# Minibinder recognition of a Flavobacterium DUF7674 protein

The target was a DUF7674 domain-containing protein from Flavobacterium.

Target sequence: MPFLKHSIETNTLRLAEITKHCLRQKKISRINKCFAIAEKHLTEGNTAVKNAISNIFLFSVSTFIEIQHQYKVTQLLPENLLAEYHKQINTSGI

Starting binder sequence: PSREEIIRLVKEVLEEFRDKFERAGVSKEKQRELERLLIRKVLKLPPSQDIRVIAKILKGNVPDFIEVFLKEKAEAENS

The two are predicted to dock like this:
């Protein structure tokens, strides 16, 4: 599958910035769309895309939500992003 | 990156924003809270993650923290 002209890193950072903008505006419908886009890439993307969603998008956005403390991360994330977030916060292998 | 490299990176990024913390009035205590949060978060990333990518993300999250701090400060002064 051909890769976009922009790097995976750049596209993922931009999605994270858009998501943070929507979170600042409290536009819940747009927030949900951003997470749905990220969720689709996490489940359907190749290894490089999956890693970018986990290590760039989810890391950046979850850190912002935790700093902002307006929302609970666990209440915003779709199923697969939520599972990935739990992996990130749990290093002991429960 | 190693644990020691991560700790050094977070401290270096925060030092880069020293003047902005001072201008915003972010106390040393709040800066240490942010430092601990960022170290904790970065330590959860895979060891193979590119340190340059991590640095770029952190340089975005520090301004995010300052923005939230200023908003909360302004709201407290108006209550």
């Amino acid at each position: 599958m051909p890769f976009l002209k922009h790097s995976i890193e750049t596209n993922t950072l931009r999605l994270a910035e858009i998501t943070k903008h929507c979170l600042r505006q409290k536009k819940i419908s747009r927030i949900n769309k951003c997470f749905a886009i990220a969720e689709k890439h996490l489940t359907e993307g190749n290894t490089a895309v999956k890693n970018a969603i986990s290590n760039i998008f989810l890391f950046s956005v979850s850190t912002f939500i935790e700093i902002q403390h307006q929302y609970k991360v666990t209440q915003l994330l779709p199923e697969n992003l939520l599972a990935e977030y739990h992996k990130q916060i749990n290093t002991s292998g429960i | 990156p190693s644990r020691e490299e991560i700790i050094r990176l977070v401290k270096e990024v925060l030092e880069e924003f020293r003047d902005k913390f001072e201008r915003a009035g972010v106390s040393k205590e709040k800066q240490r809270e942010l430092e601990r949060l960022l170290i904790r978060k970065v330590l959860k990333l895979p060891p193979s993650q590119d340190i340059r990518v991590i640095a770029k993300i952190l340089k975005g999250n520090v301004p995010d923290f300052i923005e939230v701090f200023l908003k909360e400060k302004a709201e407290a002064e108006n209550s």

However plausible, the structures and binding effects described here were computed, not measured.

## The binder's second helix

Round 1 introduced K44R in helix 2 and was predicted to leave binding essentially unchanged. The lysine had rested against target T91, whereas the arginine lay against target Q88 and I89, and binder V53 gained a contact with target E9. One long, positive side chain apparently served as well as the other, and the starting design remained the incumbent.

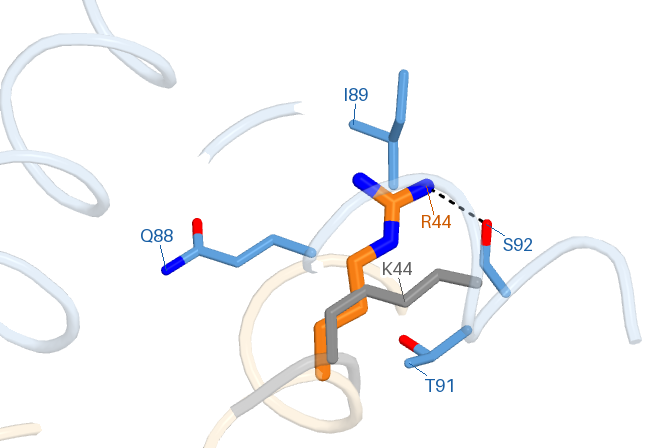
K44R, with the old side chain in gray, the new one in orange, and target Q88, I89, T91 and S92 in blue. Dashes in these pictures mark polar contacts in a single prediction; a bond that most other predictions lack is treated as absent in the text.

In round 2, K41W was predicted to destabilize the complex severely. Binder K41 had used its whole length, lying against target F59 and T63 while forming a hydrogen bond to S62 and a salt bridge with E66. The tryptophan variant could not be placed reliably on the target. A rigid, uncharged ring presumably could not replace a flexible chain with a charged tip.

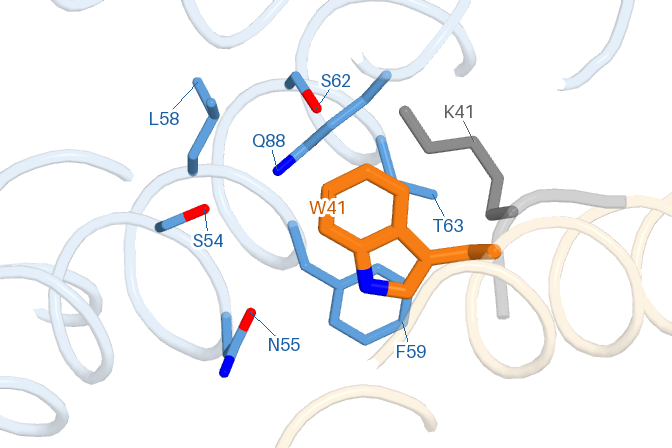
K41W beside target N55, F59, S62, T63 and Q88.

Round 3, K41Y/L45Y, was expected to give a far weaker binder. Binder L45, in the loop after helix 2, had nestled against target N55 and F59, and with both tyrosines present no dependable bound arrangement emerged. Lost charge at position 41 or added bulk at either site could have been responsible.

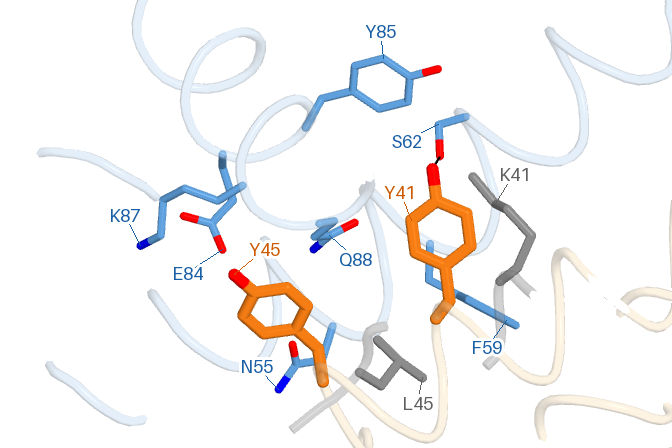
K41Y/L45Y near target N55, F59, S62, Y85 and Q88.

K41F, in round 4, was predicted to be very harmful. Again the binding geometry was uncertain. Phenylalanine offers neither a hydrogen bond to target S62 nor a charge for E66, and the result suggested that the nearby ring of target F59 did not make this a site for aromatic residues.

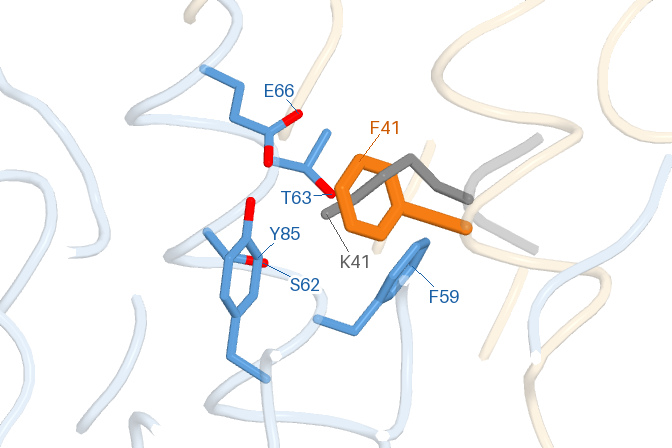
K41F among target F59, S62, T63, E66 and Y85.

## Along the third helix

Round 5 tested E72V, which was predicted to impair binding. The binder's glutamate had formed a hydrogen bond with target H69, while valine kept no lasting contact with the target. This edge of the interface seemed to need more reach and polarity than valine offers.

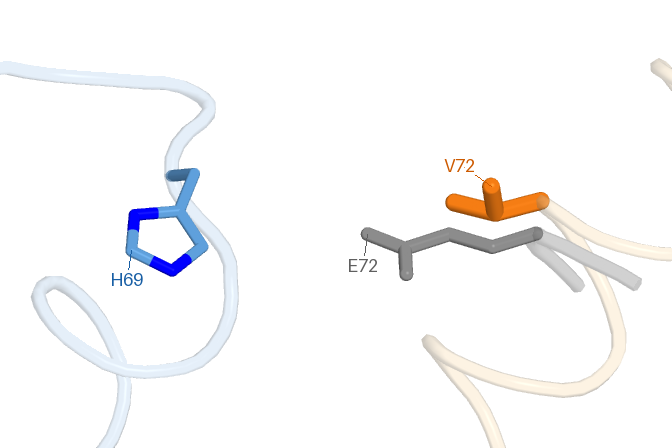
E72V and target H69.

The L38N/D64Q variant of round 6 was expected to be a weaker binder. Binder position 38, in helix 2, only grazed target T63 before and after. In helix 3, D64 had formed salt bridges with target K20 and R24. Glutamine still touched both, along with target F64, and hydrogen-bonded to target E17, but it had no charge to pair. Binder N61 also traded its contact with target T63 for hydrogen bonds to K20 and the S60 backbone. The lost salt bridges were the likeliest cause, although neither mutation was tested alone.

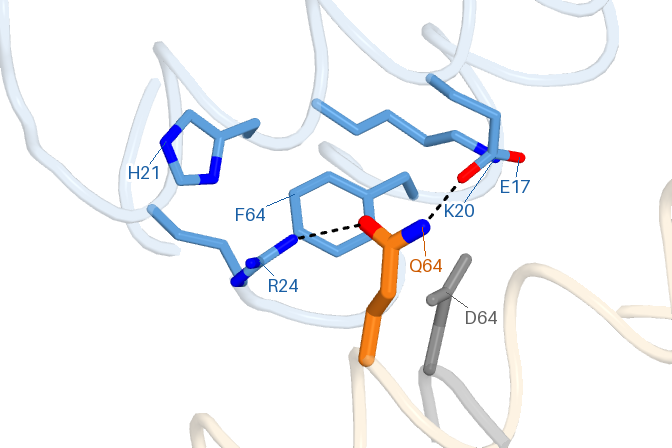
D64Q with target E17, K20, H21, R24 and F64.

In round 7, I57V was predicted to improve binding. Valine, shorter by one carbon, kept this helix 3 position in contact with target I56, F59 and S60. The gains lay nearby: binder L58 met target F59, binder N61 hydrogen-bonded to the backbone of target S60, and binder E67 settled against target R24. The smaller side chain may have let the helix seat more closely. The I57V design became the incumbent.

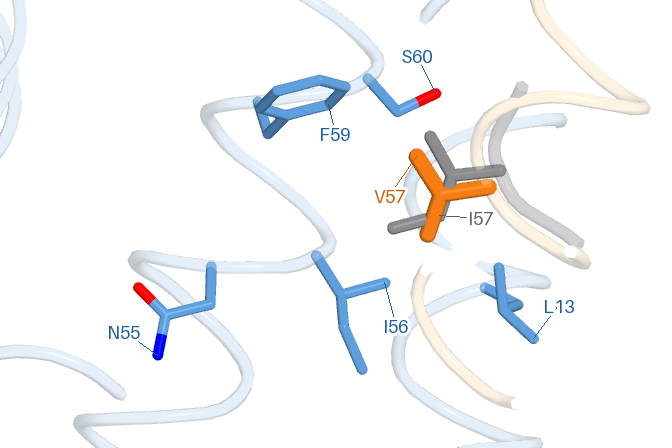
I57V facing target L13, N55, I56, F59 and S60.

## The first helix

Round 8 added E4A and was predicted to destabilize the complex greatly. Binder E4 had made no persistent contact with the target, and the variant had no trustworthy placement, so the contacts did not explain the result. An effect on the binder's own fold was one possibility.

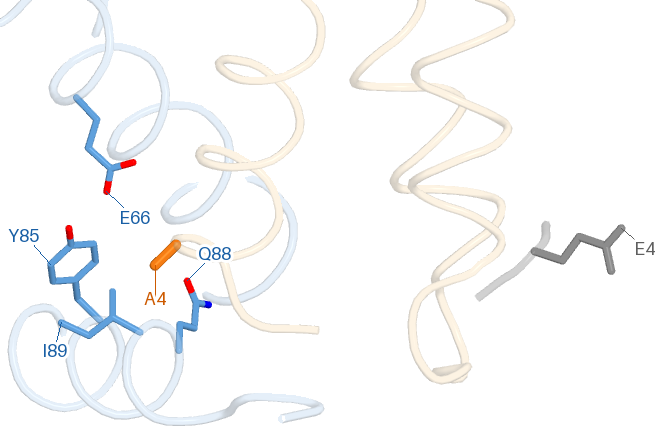
E4A, overlaid on the earlier design's pose, with target E66, Y85, Q88 and I89.

## Around target F59 and F64

V57K, in round 9, was predicted to impair binding sharply. The lysine still touched target F59 and hydrogen-bonded to the N55 backbone, but it gave up target I56 and S60. Binder V53 also lost target I56, and binder L58 lost F59. A long, charged side chain probably fitted poorly on a largely nonpolar patch that had accepted isoleucine and favored valine.

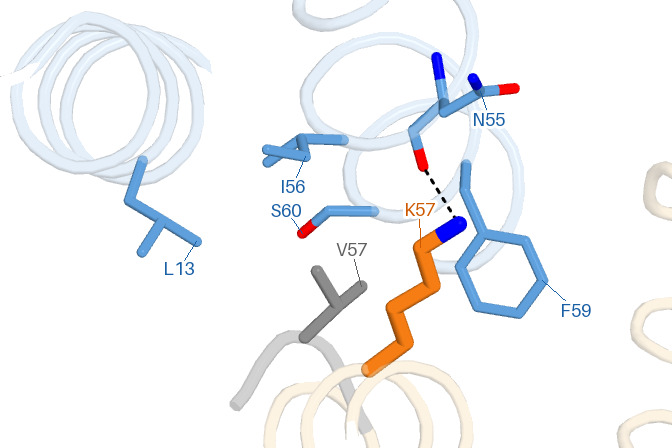
V57K beside target L13, N55, I56, F59 and S60.

Round 10 tried D64E, which was predicted to be harmless but no improvement. Glutamate kept the salt bridge with target R24 and the contact with F64, let go of K20, and reached target I67 and Q68. Binder N61 moved from target T63 to F64 and a hydrogen bond with K20, while binder V57 and L58 lost target I56 and F59, respectively. Gains and losses appeared to cancel, and the incumbent kept D64.

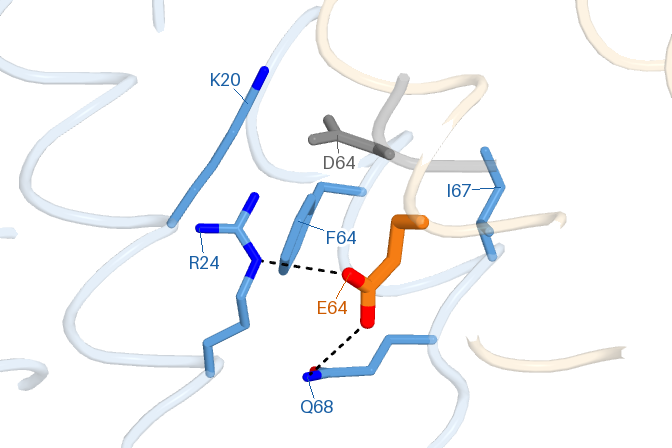
D64E with target K20, R24, F64, I67 and Q68.

In round 11, K41R/N61L was predicted to stabilize the complex. Arginine preserved the lysine's interactions with target F59, S62, T63 and E66, including the salt bridge, and added a hydrogen bond to T63. In helix 3, leucine gave up the asparagine's hydrogen bond to the backbone of target S60 but lay against F64 as well as T63. Binder V57, L58 and E67 lost close contact with target I56, F59 and R24, respectively. Richer hydrogen bonding at 41, better nonpolar contact at 61, or both may have outweighed those losses. Both mutations joined I57V in the incumbent.

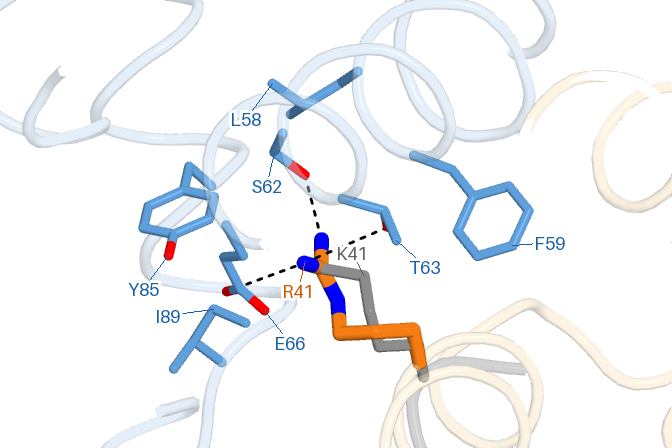
K41R among target F59, S62, T63, E66 and Y85.

Round 12, L61V/E67S, was expected to yield a much weaker binder. Valine touched target F59 and S60 in place of T63 and F64, and serine lost the faint contact that binder E67 had with target R24. The binder shifted on the target: its R41 lost the hydrogen bond to target S62 and its close fit against T63, although its D50 moved away from the like charge of target E9. Valine may have been too short to hold the helix in register, but removing the acidic residue could also have contributed.

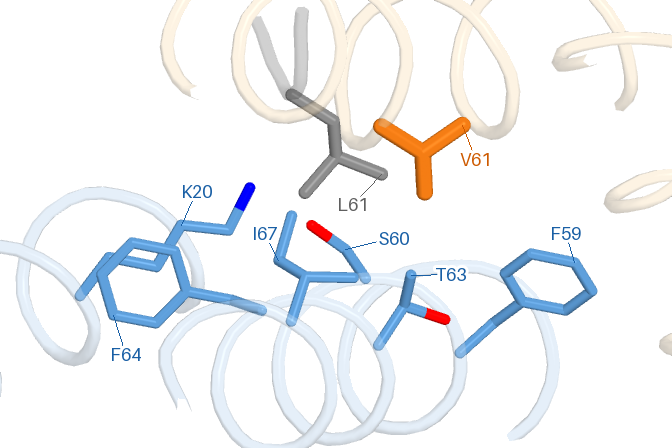
L61V near target F59, S60, T63, F64 and I67.

## The connecting loop and its flanking helices

The pair Q49A/D64E, in round 13, was predicted to be highly harmful. Binder Q49, in the loop, had only brushed target N55 and I56, while D64 had paired with target K20 and R24. No reliable complex was obtained for the variant. Because D64E had been tolerated earlier, suspicion fell on Q49A. However, binder N61 had then taken over the link to target K20, which the leucine now at 61 could not do by hydrogen bonding, so D64E might also have become costly.

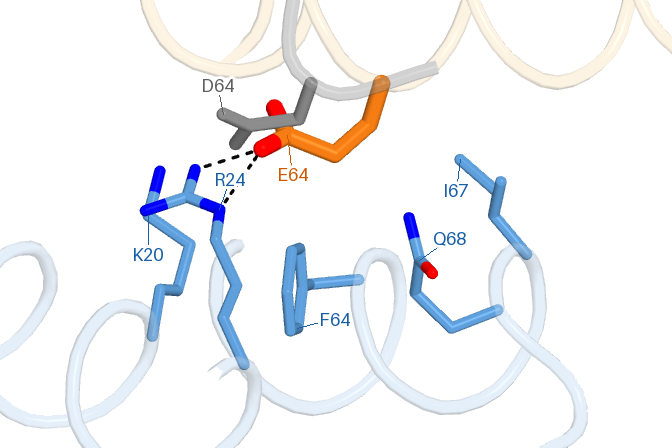
D64E beside target K20, R24, F64, I67 and Q68.

Round 14 combined L37R/L45H and was predicted to impair binding severely. Binder L37, in helix 2, had leaned on target E66 and I67, and binder L45 on target N55 and F59. The variant's position on the target was left unresolved. Replacing these leucines with polar residues plausibly removed useful nonpolar contact, even with target E66 available as a partner for arginine, but the two effects could not be separated.

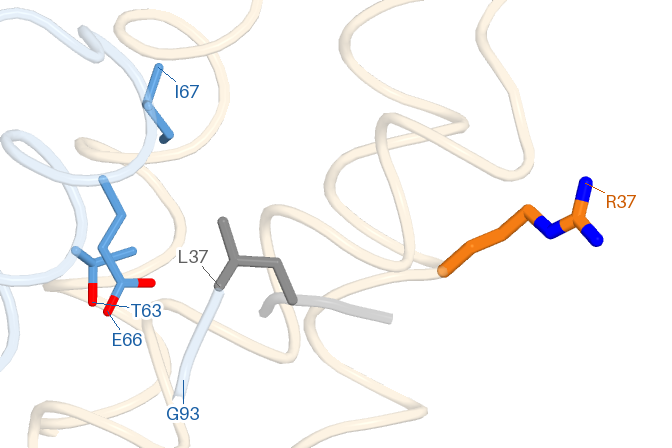
L37R, overlaid on the earlier design's pose, with target T63, E66, I67 and G93.

In round 15, K44G was predicted to be helpful. In the incumbent, K44 had only skimmed target Q88, and glycine made similarly light contact with target Q88, T91 and S92. The clearer change was at binder R41, which gained a hydrogen bond to target Q88 while easing away from T63. Removing the side chain at 44 may have opened access to Q88, which the earlier exchange of lysine for arginine would not have done. K44G was carried forward.

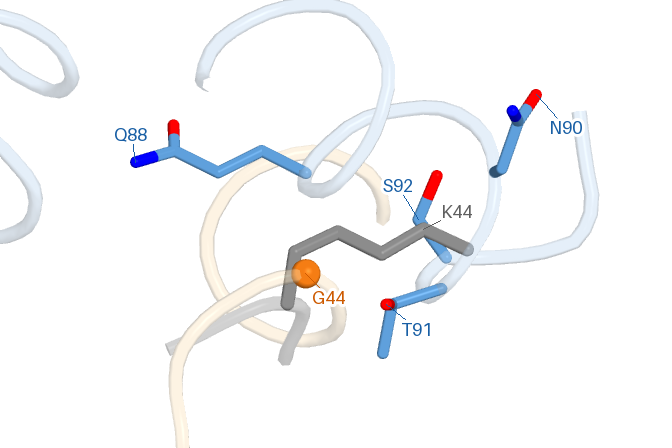
K44G with target Q88, N90, T91 and S92.

Round 16, R40K/R52Q, was predicted to make no appreciable difference to binding. Binder R40, in helix 2, had rested on target I94, whereas lysine only grazed target S92. Position 52, in helix 3, held no sustained target contact in either form. Elsewhere, binder Q49 gained a hydrogen bond to target N55 and binder K56 met target L13, while binder V53 left target E9 and binder K71 drew away from the like charge of target K26. These peripheral changes seemed to balance, and the incumbent stood.

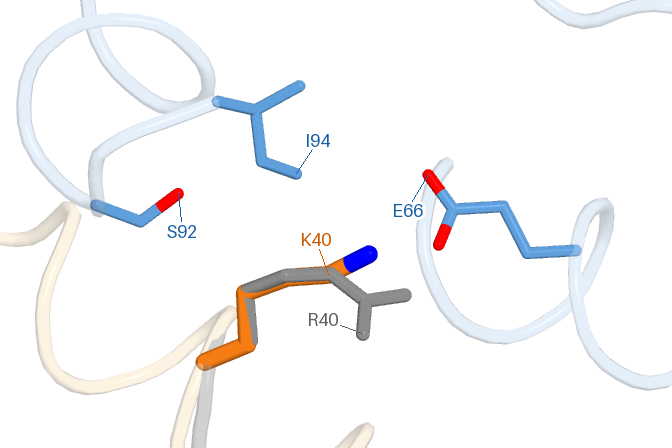
R40K near target E66, S92 and I94.

## The interface as a whole

The best design carried K41R/K44G/I57V/N61L. It was expected to be a far stronger binder than the starting design, and its interface was modelled with confidence.

Final binder sequence: PSREEIIRLVKEVLEEFRDKFERAGVSKEKQRELERLLIRRVLGLPPSQDIRVIAKVLKGLVPDFIEVFLKEKAEAENS

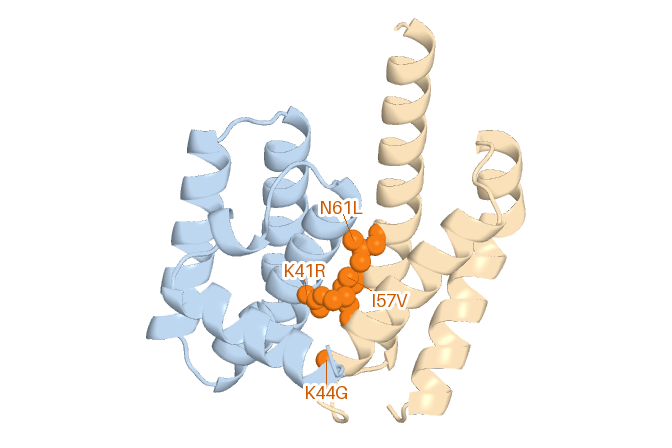
The final complex, with the target in pale blue, the binder in pale orange and the side chains that differ from the start as orange spheres.

The predictions favored a binder that covered target I56, F59, T63, F64 and I67 with mostly aliphatic side chains. Binder position 57 was best served by a compact valine, and the best design held leucine at 37, 45 and 61, although those three positions were only changed in paired mutations. Binder V42, V53, F65 and V68 completed the nonpolar face.

Around that face, the predictions favored complementary polar groups: a long, positive hydrogen-bond donor at binder position 41 for target S62, E66 and Q88, an acidic residue at 64, most safely aspartate, for target K20 and R24, and glutamate over valine at 72. Glycine was preferred at 44. They disfavored aromatic rings at 41, lysine at 57, and alanine in place of binder E4, even though that residue had no lasting contact with the target.